Design review: a nanobody against a phosphopantetheine attachment site domain

The most distinctive residue of this site is a serine at the start of a helix, a small polar group set beside a patch of greasy side chains and ringed at a distance by acids. In this protein family, a conserved serine carries the phosphopantetheine arm. The target is the phosphopantetheine attachment site protein from Micromonospora echinofusca, and the sequence used here may be one domain of it. The binder is a nanobody, numbered sequentially along the chain shown, not by an antibody scheme.

Target sequence: MDDEEVLNALLTTARSVFDIGSLTPEDDLFALGATSVDAVRLVSALEADHGLILDMEVVFESGNFAEMAGKIVPAA

Starting nanobody: QVQLQESGGGLVQAGGSLRLSCAASEHISDDGILGWFRQAPGKEREFVAAIMGLVDSTYYADSVKGRFTISRDNAKRTQYLQMSSLKPEDTAVYYCAASLNFARLRRPEEYDYWGQGTQVTVSS

Structure prediction before any mutation:
């Protein structure tokens, strides 16, 4: 998958998990009021639905979804 | 107002172990972050370890991975930092901290409550 496809997969998954119809690459998960359960659900759903690995360390260190997407890797 | 109190610091030889405890005066939010930071003389306060409240996931600074273990006992309102294979570079004042909410756990400004600190000194 290229970087744009990864970002789109992340945003699609986040919209579903957070039940938010409109998310942009510049949105910040913490500013949206996500809980720890929401964050874990995002990571789990991303792997289950798209075969992509998002490390929780990356979630804590990213300022927005675009930055987060740049550090996602395919599952083996 | 939550008060945090550290204990268990002291002098230990390199290669040794210590367990730090941090007691809270009342229950902290279930979806908060419990963390440990340290500060050596002349350096900025740095992240050591954290545990997320609801999901019990643990996170560590690279410098302590494999040597330190954070845990907690909610019934006692206490968190612990088990430190093993200690090095002189681990010498610092160690602070426990708590955030009321899910937050960026490596950032000291994200934590709402802080203990007074406990000195850990590792001799060679």

Nothing here was measured in a lab: the structures are computed, and each mutation was judged by how a structure prediction model scored its interface.

The serine is the target's S36. Around it lie the target's nonpolar F30, V37, A39, V40, M56 and F60, with the acids D28, E57 and E61 nearby. In the starting model, the binder met this surface with three loops. D31 in CDR1 hydrogen-bonded to S36. In CDR2, M52, L54, V55 and Y59 covered S36, V37, V40, M56, E57 and F60. In CDR3, F102 reached into the nonpolar patch, L105 lay against F60, R104 formed a salt bridge with D28, and R106 formed salt bridges with E57 and E61. Each round below started from the working design, meaning the best one so far.

1. The first round made the mutation R106L, in CDR3. It was predicted to weaken binding, and the working design stayed as it was. The binder's R106 had formed salt bridges with the target's E57 and E61, whereas the model could not settle on a position for the leucine. Leucine has no charge to offer two acids, which probably explains the loss.

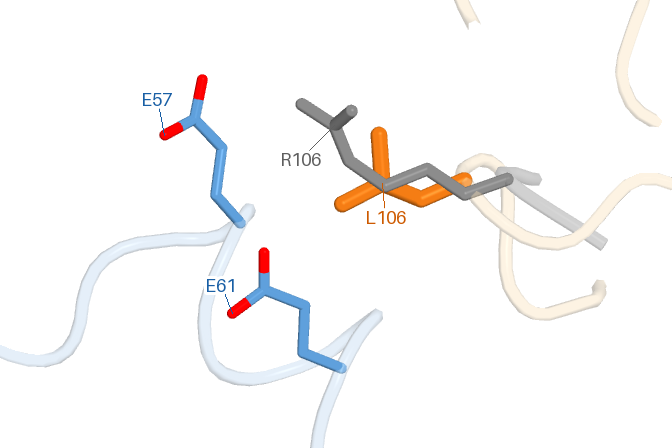
Close-up of R106L, with the old side chain in gray, the new one in orange and the target's E57 and E61 in blue. In every panel, a dashed line is a polar contact in that particular model; some don't hold up in repeat predictions, and the text doesn't count them.

2. Next came S29D, in CDR1. This mutation was predicted to strengthen binding, so D29 was carried forward. Neither the serine nor the aspartate had a lasting contact with the target. The changes were at other binder positions: L54 now also touched the target's S36 and V40, and F102 reached M56, while M52 let go of S36. Those shifts may be part of the gain, but the contacts do not show how residue 29 would cause them.

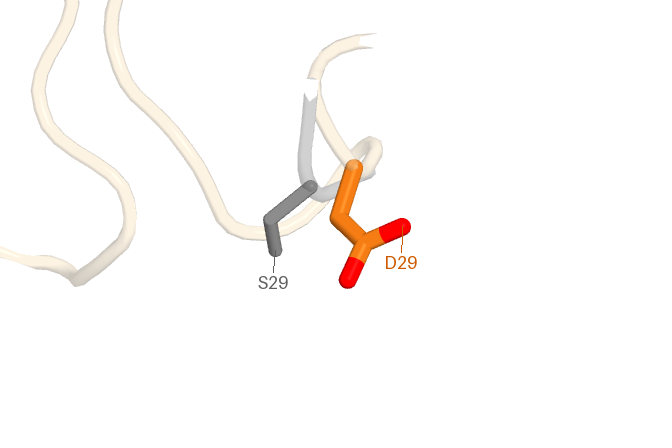
Close-up of S29D, with the old binder laid onto the new pose; no target residue is close enough to be drawn.

3. The mutation here was S99A, at the start of CDR3. Binding was predicted to weaken, and S99 was kept. The residue did not touch the target as serine or as alanine. The one recorded change was that the binder's M52 regained its contact with the target's S36, which would not suggest a loss. The contacts leave this result unexplained.

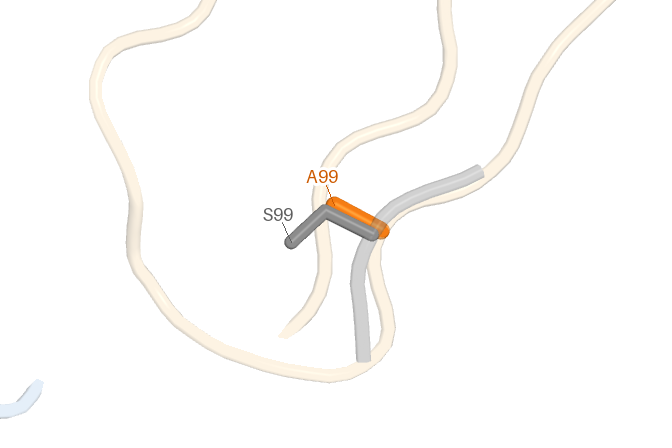
Close-up of S99A; no target residue is close enough to be drawn.

4. This round tested I33F, in CDR1. The larger side chain was predicted to weaken binding, and the working design kept I33. The isoleucine had only grazed the target's F60, while the phenylalanine lay firmly against it, and the binder's M52 touched S36 again. On contacts alone this looks like an improvement, so they do not explain the drop. Perhaps the extra bulk cost something that a contact list does not show.

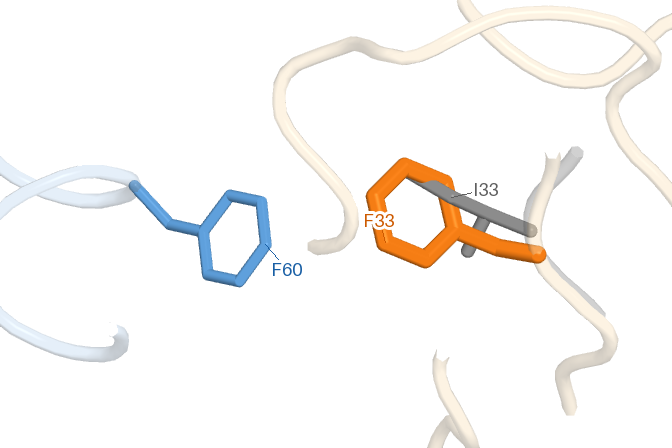
Close-up of I33F beside the target's F60.

5. A103W, in CDR3, was the next mutation. The model predicted much weaker binding, and A103 remained. The alanine sat at the edge of the target's F30 and F60, making only marginal contact with either. Tryptophan, the largest of the natural side chains, had no reliable position in the new model. The likeliest reason is size: a spot occupied by alanine may have no room for two fused rings.

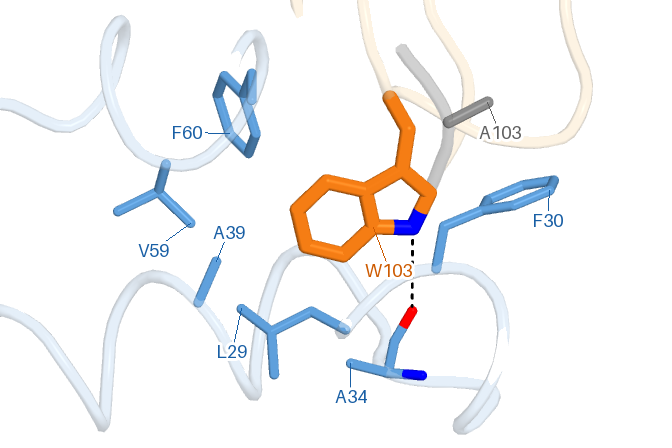
Close-up of A103W, with the target's L29, F30, A34, A39, V59 and F60.

6. At the neighboring contact position in CDR3, the mutation was L105F. It was predicted to weaken binding, so L105 stayed. Both the leucine and the phenylalanine rested against the target's F60, and the binder's F102 even picked up a contact with L29. No contact was recorded as lost, so the list does not account for the result. The phenylalanine is bulkier, and that may have made the fit less comfortable.

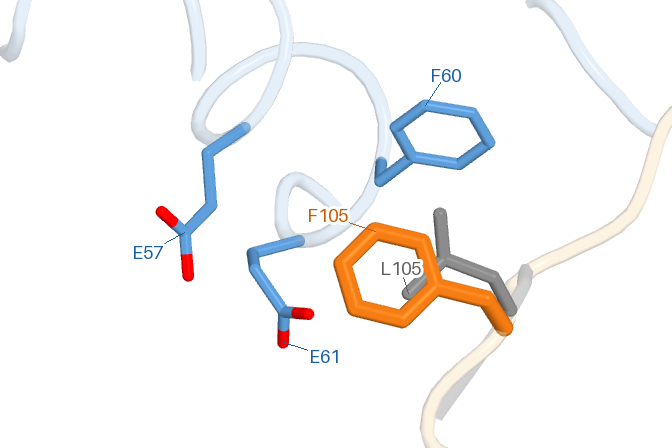
Close-up of L105F, with the target's E57, F60 and E61.

7. Two mutations were made together here, L54M in CDR2 and F102W in CDR3. The pair was predicted to weaken binding greatly, and neither was kept. Before the change, the binder's L54 touched the target's S36, V37 and V40, while F102 touched F30, T35, S36, A39, M56 and F60. Afterward, neither new side chain was placed with any certainty. Both replacements are nonpolar, so lost polarity is not the issue, and the round cannot say which of them did the harm.

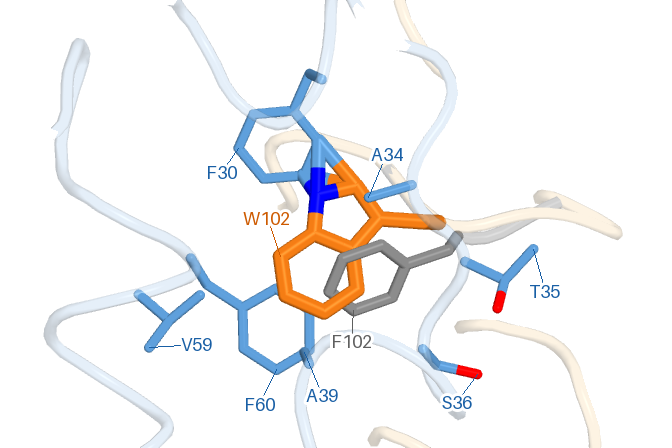
Close-up of F102W, with the target's F30, A34, T35, S36, A39, V59 and F60.

8. M52F, in CDR2, followed. Binding was predicted to strengthen, and F52 joined the working design. The methionine had touched the target's M56 and F60; the phenylalanine held both and added S36 and V40. Elsewhere on the binder, V55 gained V40 and F102 gained L29, while D31 exchanged one hydrogen bond to S36 for another made by its backbone. A broad aromatic ring probably covers this nonpolar surface better than a thin, flexible chain.

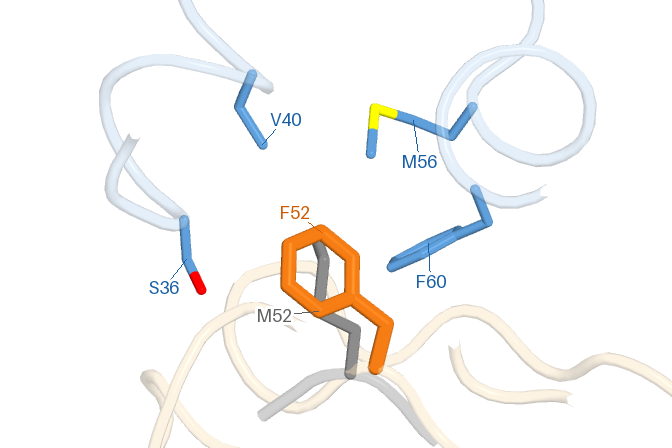
Close-up of M52F, with the target's S36, V40, M56 and F60.

9. This round paired F52W, in CDR2, with R106G, in CDR3. Together they were predicted to weaken binding greatly, and the working design kept F52 and R106. The tryptophan retained every contact of the phenylalanine and added a hydrogen bond to the target's S36. The glycine, by contrast, gave up the salt bridges to E57 and E61. I33 gained F60, R104 gained a hydrogen bond to the backbone of G63, and V55 lost V40. The missing positive charge is a plausible contributor, but F52W was not tested alone, so the blame cannot be divided.

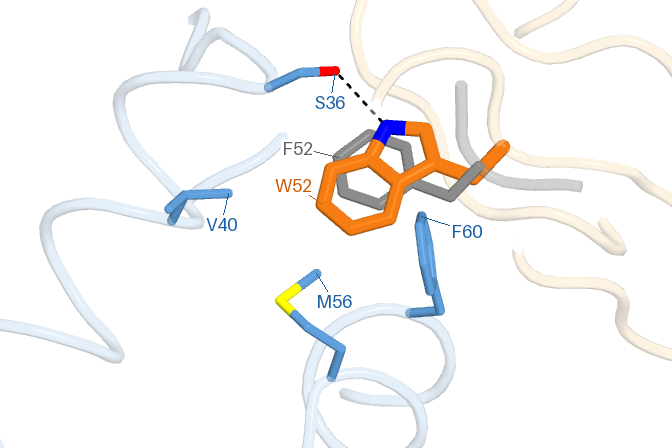
Close-up of F52W, with the target's S36, V40, M56 and F60.

10. The mutation G53L, also in CDR2, came next. The model predicted stronger binding, and L53 was carried forward. Position 53 had no lasting contact with the target before or after, and no other contact was recorded as changing. The cause therefore cannot be read from the interface, and the result is best taken as a preference without a known reason.

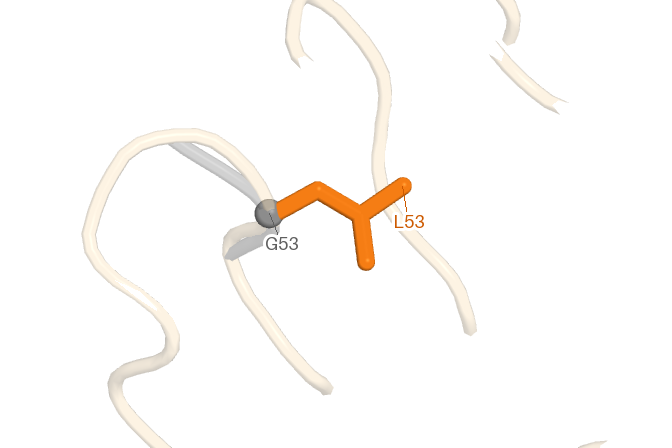
Close-up of G53L; no target residue is close enough to be drawn.

11. Position 52 was revisited with F52D. Much weaker binding was predicted, and F52 was retained. The aspartate made a hydrogen bond to the target's S36 but gave up the phenylalanine's contacts with V40, M56 and F60. Around it, L54 lost V40, F102 lost M56 and D31 lost its backbone hydrogen bond to S36, although V55 gained S36. A small charged group is a poor substitute for an aromatic ring over a mostly nonpolar surface, and one hydrogen bond apparently did not make up for it.

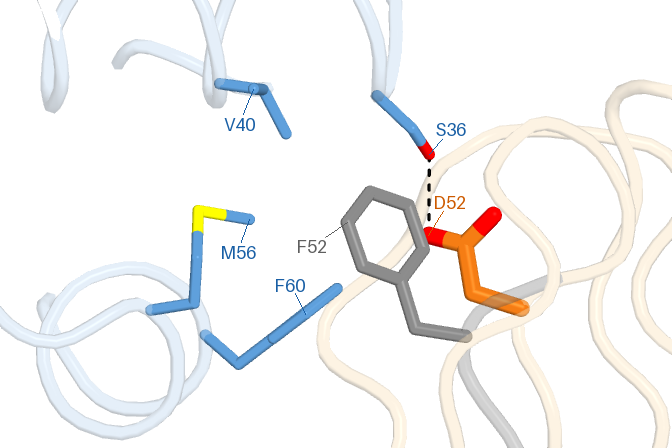
Close-up of F52D, with the target's S36, V40, M56 and F60.

12. R104I, in CDR3, was tried in this round. Binding was predicted to weaken greatly, and R104 stayed in place. The arginine did three jobs: a salt bridge with the target's D28, contact with F30, and a hydrogen bond to the backbone of S62. The isoleucine had no dependable position in the model. It can neither pair with an acid nor hydrogen-bond through its side chain, which is the probable reason for the loss.

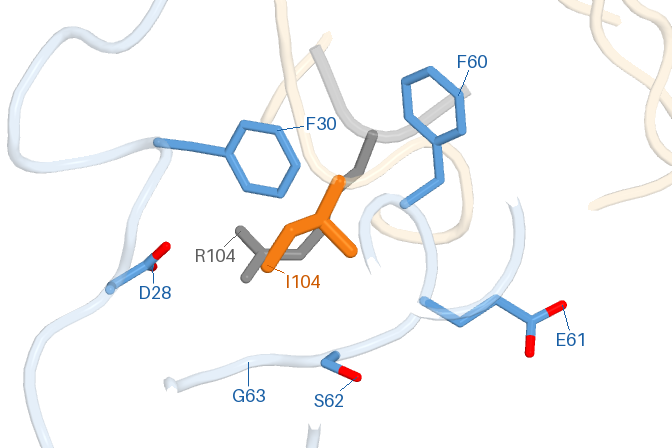
Close-up of R104I, with the target's D28, F30, F60, E61, S62 and G63.

13. In the middle of CDR3, the mutation was F102V. A large loss of binding was predicted, and F102 was kept. By this stage the phenylalanine touched the target's L29, F30, A34, T35, S36, A39, M56 and F60, more residues than any other binder side chain. The model was unsure where to put the valine. Valine is nonpolar too, so its smaller size is the likely problem.

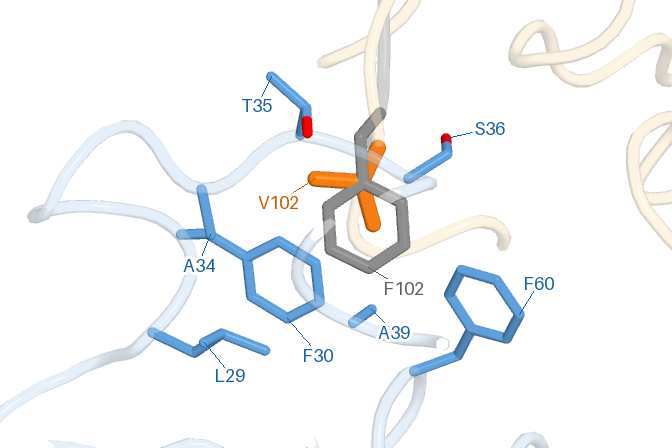
Close-up of F102V, with the target's L29, F30, A34, T35, S36, A39 and F60.

14. F52L returned to the center of CDR2. Again the prediction was much weaker binding, and the working design did not change. Where the phenylalanine had touched the target's S36, V40, M56 and F60, the leucine kept only F60. Leucine is also nonpolar, so the loss probably reflects its smaller size and the missing aromatic ring.

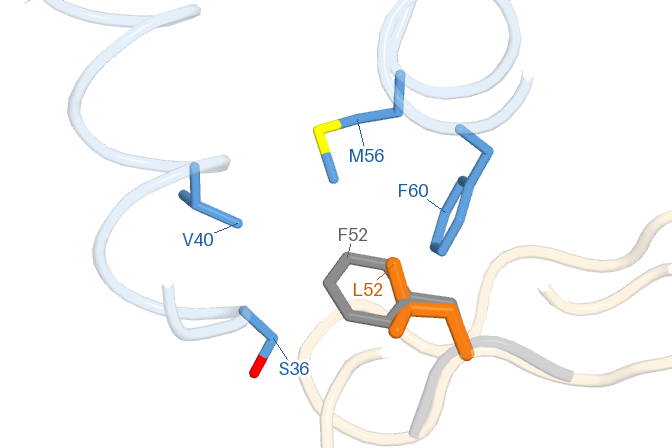
Close-up of F52L, with the target's S36, V40, M56 and F60.

15. F102S put a small polar residue at the CDR3 position that touches the most target residues. It was predicted to weaken binding greatly, and F102 stayed. The phenylalanine's wide set of contacts, from the target's L29 to its F60, had no counterpart in the new model, where the serine's placement was uncertain. Serine is both too small to fill that space and too polar to suit it, a reasonable explanation for the loss.

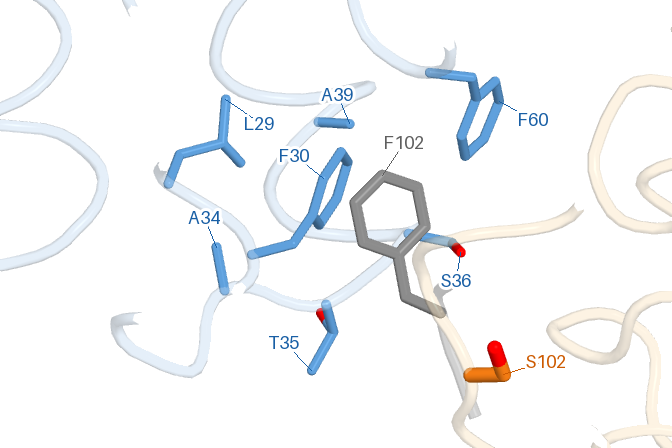
Close-up of F102S, with the target's L29, F30, A34, T35, S36, A39 and F60.

16. The same position then received F102L. Predicted binding was about the same, and with no gain to carry forward, the working design kept F102. The leucine still touched the target's F30, A34, T35, S36, A39 and F60, losing only L29 and M56. A fairly large nonpolar side chain seems to be enough here, whether or not it is aromatic.

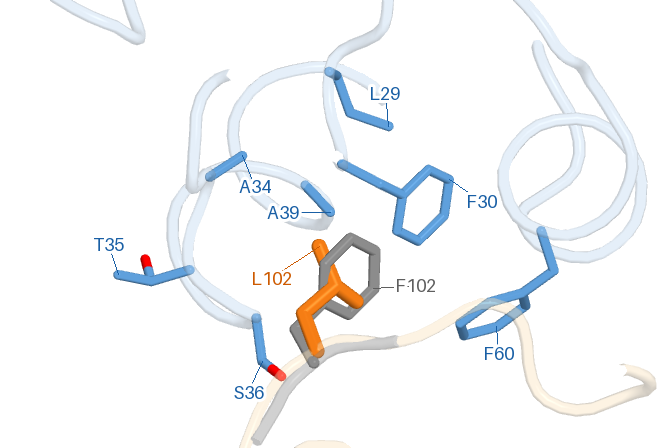
Close-up of F102L, with the target's L29, F30, A34, T35, S36, A39 and F60.

17. L105F was made a second time, now in a working design that also had F52 and L53. Once more it was predicted to weaken binding, and L105 remained. The leucine and the phenylalanine both touched the target's F60, and no other contact changed. The contacts again fail to explain the loss, though the larger ring may simply fit less well.

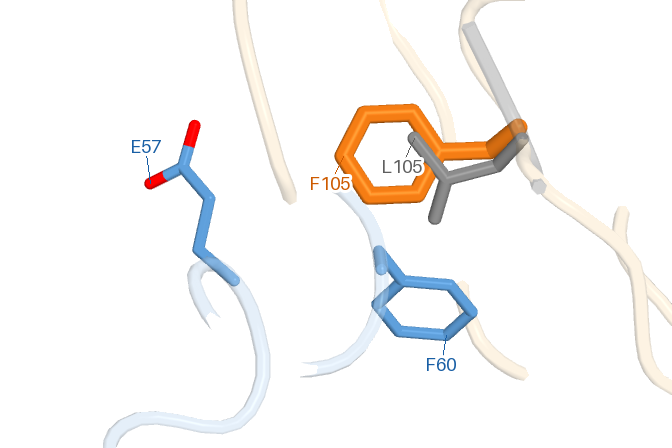
Close-up of L105F, with the target's E57 and F60.

18. Two mutations were combined in this round, D31N in CDR1 and V55L in CDR2. The pair was predicted to strengthen binding, and both were carried forward. The binder's backbone at position 31 kept its hydrogen bond to the target's S36, and the asparagine added hydrogen bonds to S36 and to the S36 backbone. The leucine touched V40, just as the valine had. The new contacts are all at N31, which suits a neutral polar side chain facing a serine, but the two mutations were not tested apart and the credit stays shared.

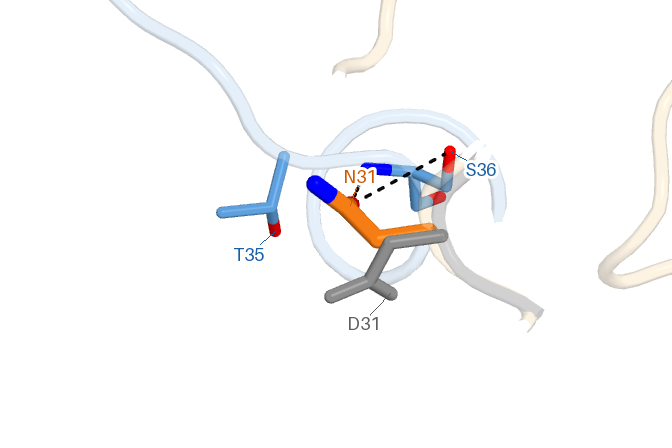
Close-up of D31N, with the target's T35 and S36.

19. F102R placed a positive charge in the middle of CDR3. The model predicted much weaker binding, and F102 was retained. All of the phenylalanine's contacts were at stake, and the arginine could not be positioned with confidence. Arginine is long enough to reach, so its charge is the likelier fault: the surroundings are mostly nonpolar, and the target's acids lie elsewhere in the site.

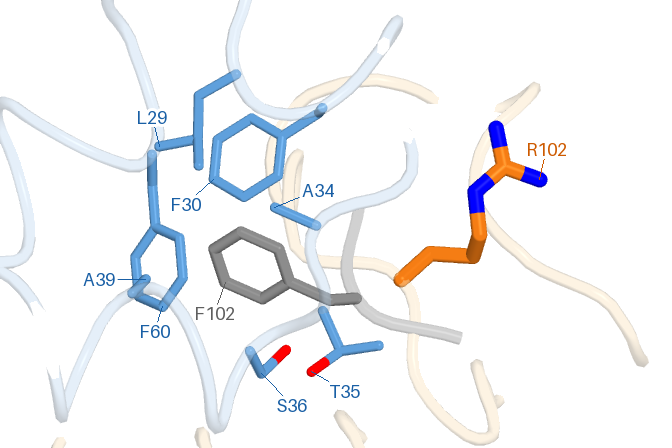
Close-up of F102R, with the target's L29, F30, A34, T35, S36, A39 and F60.

The best design overall was the one that emerged from round 18, carrying S29D, D31N, M52F, G53L and V55L. It was predicted to bind far more strongly than the starting nanobody, and its modelled interface was confident.

Final nanobody: QVQLQESGGGLVQAGGSLRLSCAASEHIDDNGILGWFRQAPGKEREFVAAIFLLLDSTYYADSVKGRFTISRDNAKRTQYLQMSSLKPEDTAVYYCAASLNFARLRRPEEYDYWGQGTQVTVSS

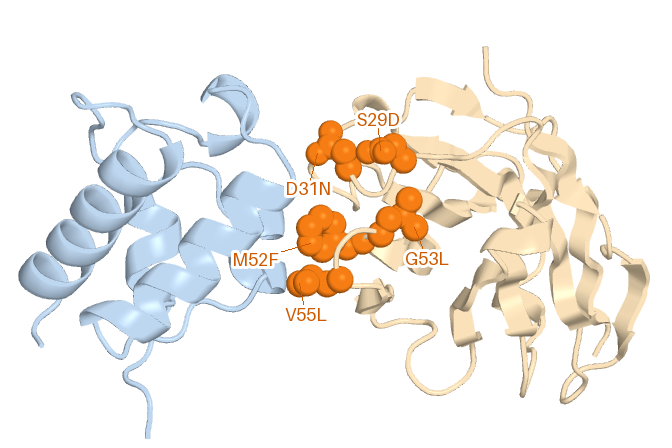
The whole final complex, with the target in pale blue, the binder in pale orange and the side chains that differ from the start as orange spheres.

What this target wants, as far as the predictions go, is a nonpolar center held by charges at its edge. At binder position 102, they favored a large nonpolar side chain against the target's F30, A39 and F60: phenylalanine and leucine were about equal, while valine, serine and arginine fared far worse. Tryptophan there was tried only alongside L54M, so it remains an open question. At position 52, they favored phenylalanine over methionine, leucine and aspartate; tryptophan was tried only together with the loss of R106.

At the edge, the predictions favored arginine at 104, facing D28, and at 106, facing E57 and E61. Uncharged replacements lost ground at both, though the glycine at 106 came with a second mutation. Near S36, they favored asparagine at 31 together with leucine at 55, with the credit undivided.

Extra bulk is best avoided where the loops are already close: phenylalanine lost at 33 and twice at 105, despite keeping or gaining contact with F60, and tryptophan lost badly at 103. Finally, aspartate at 29, leucine at 53 and serine at 99 were favored without touching the target, a reminder that a contact list is only part of what the model judges.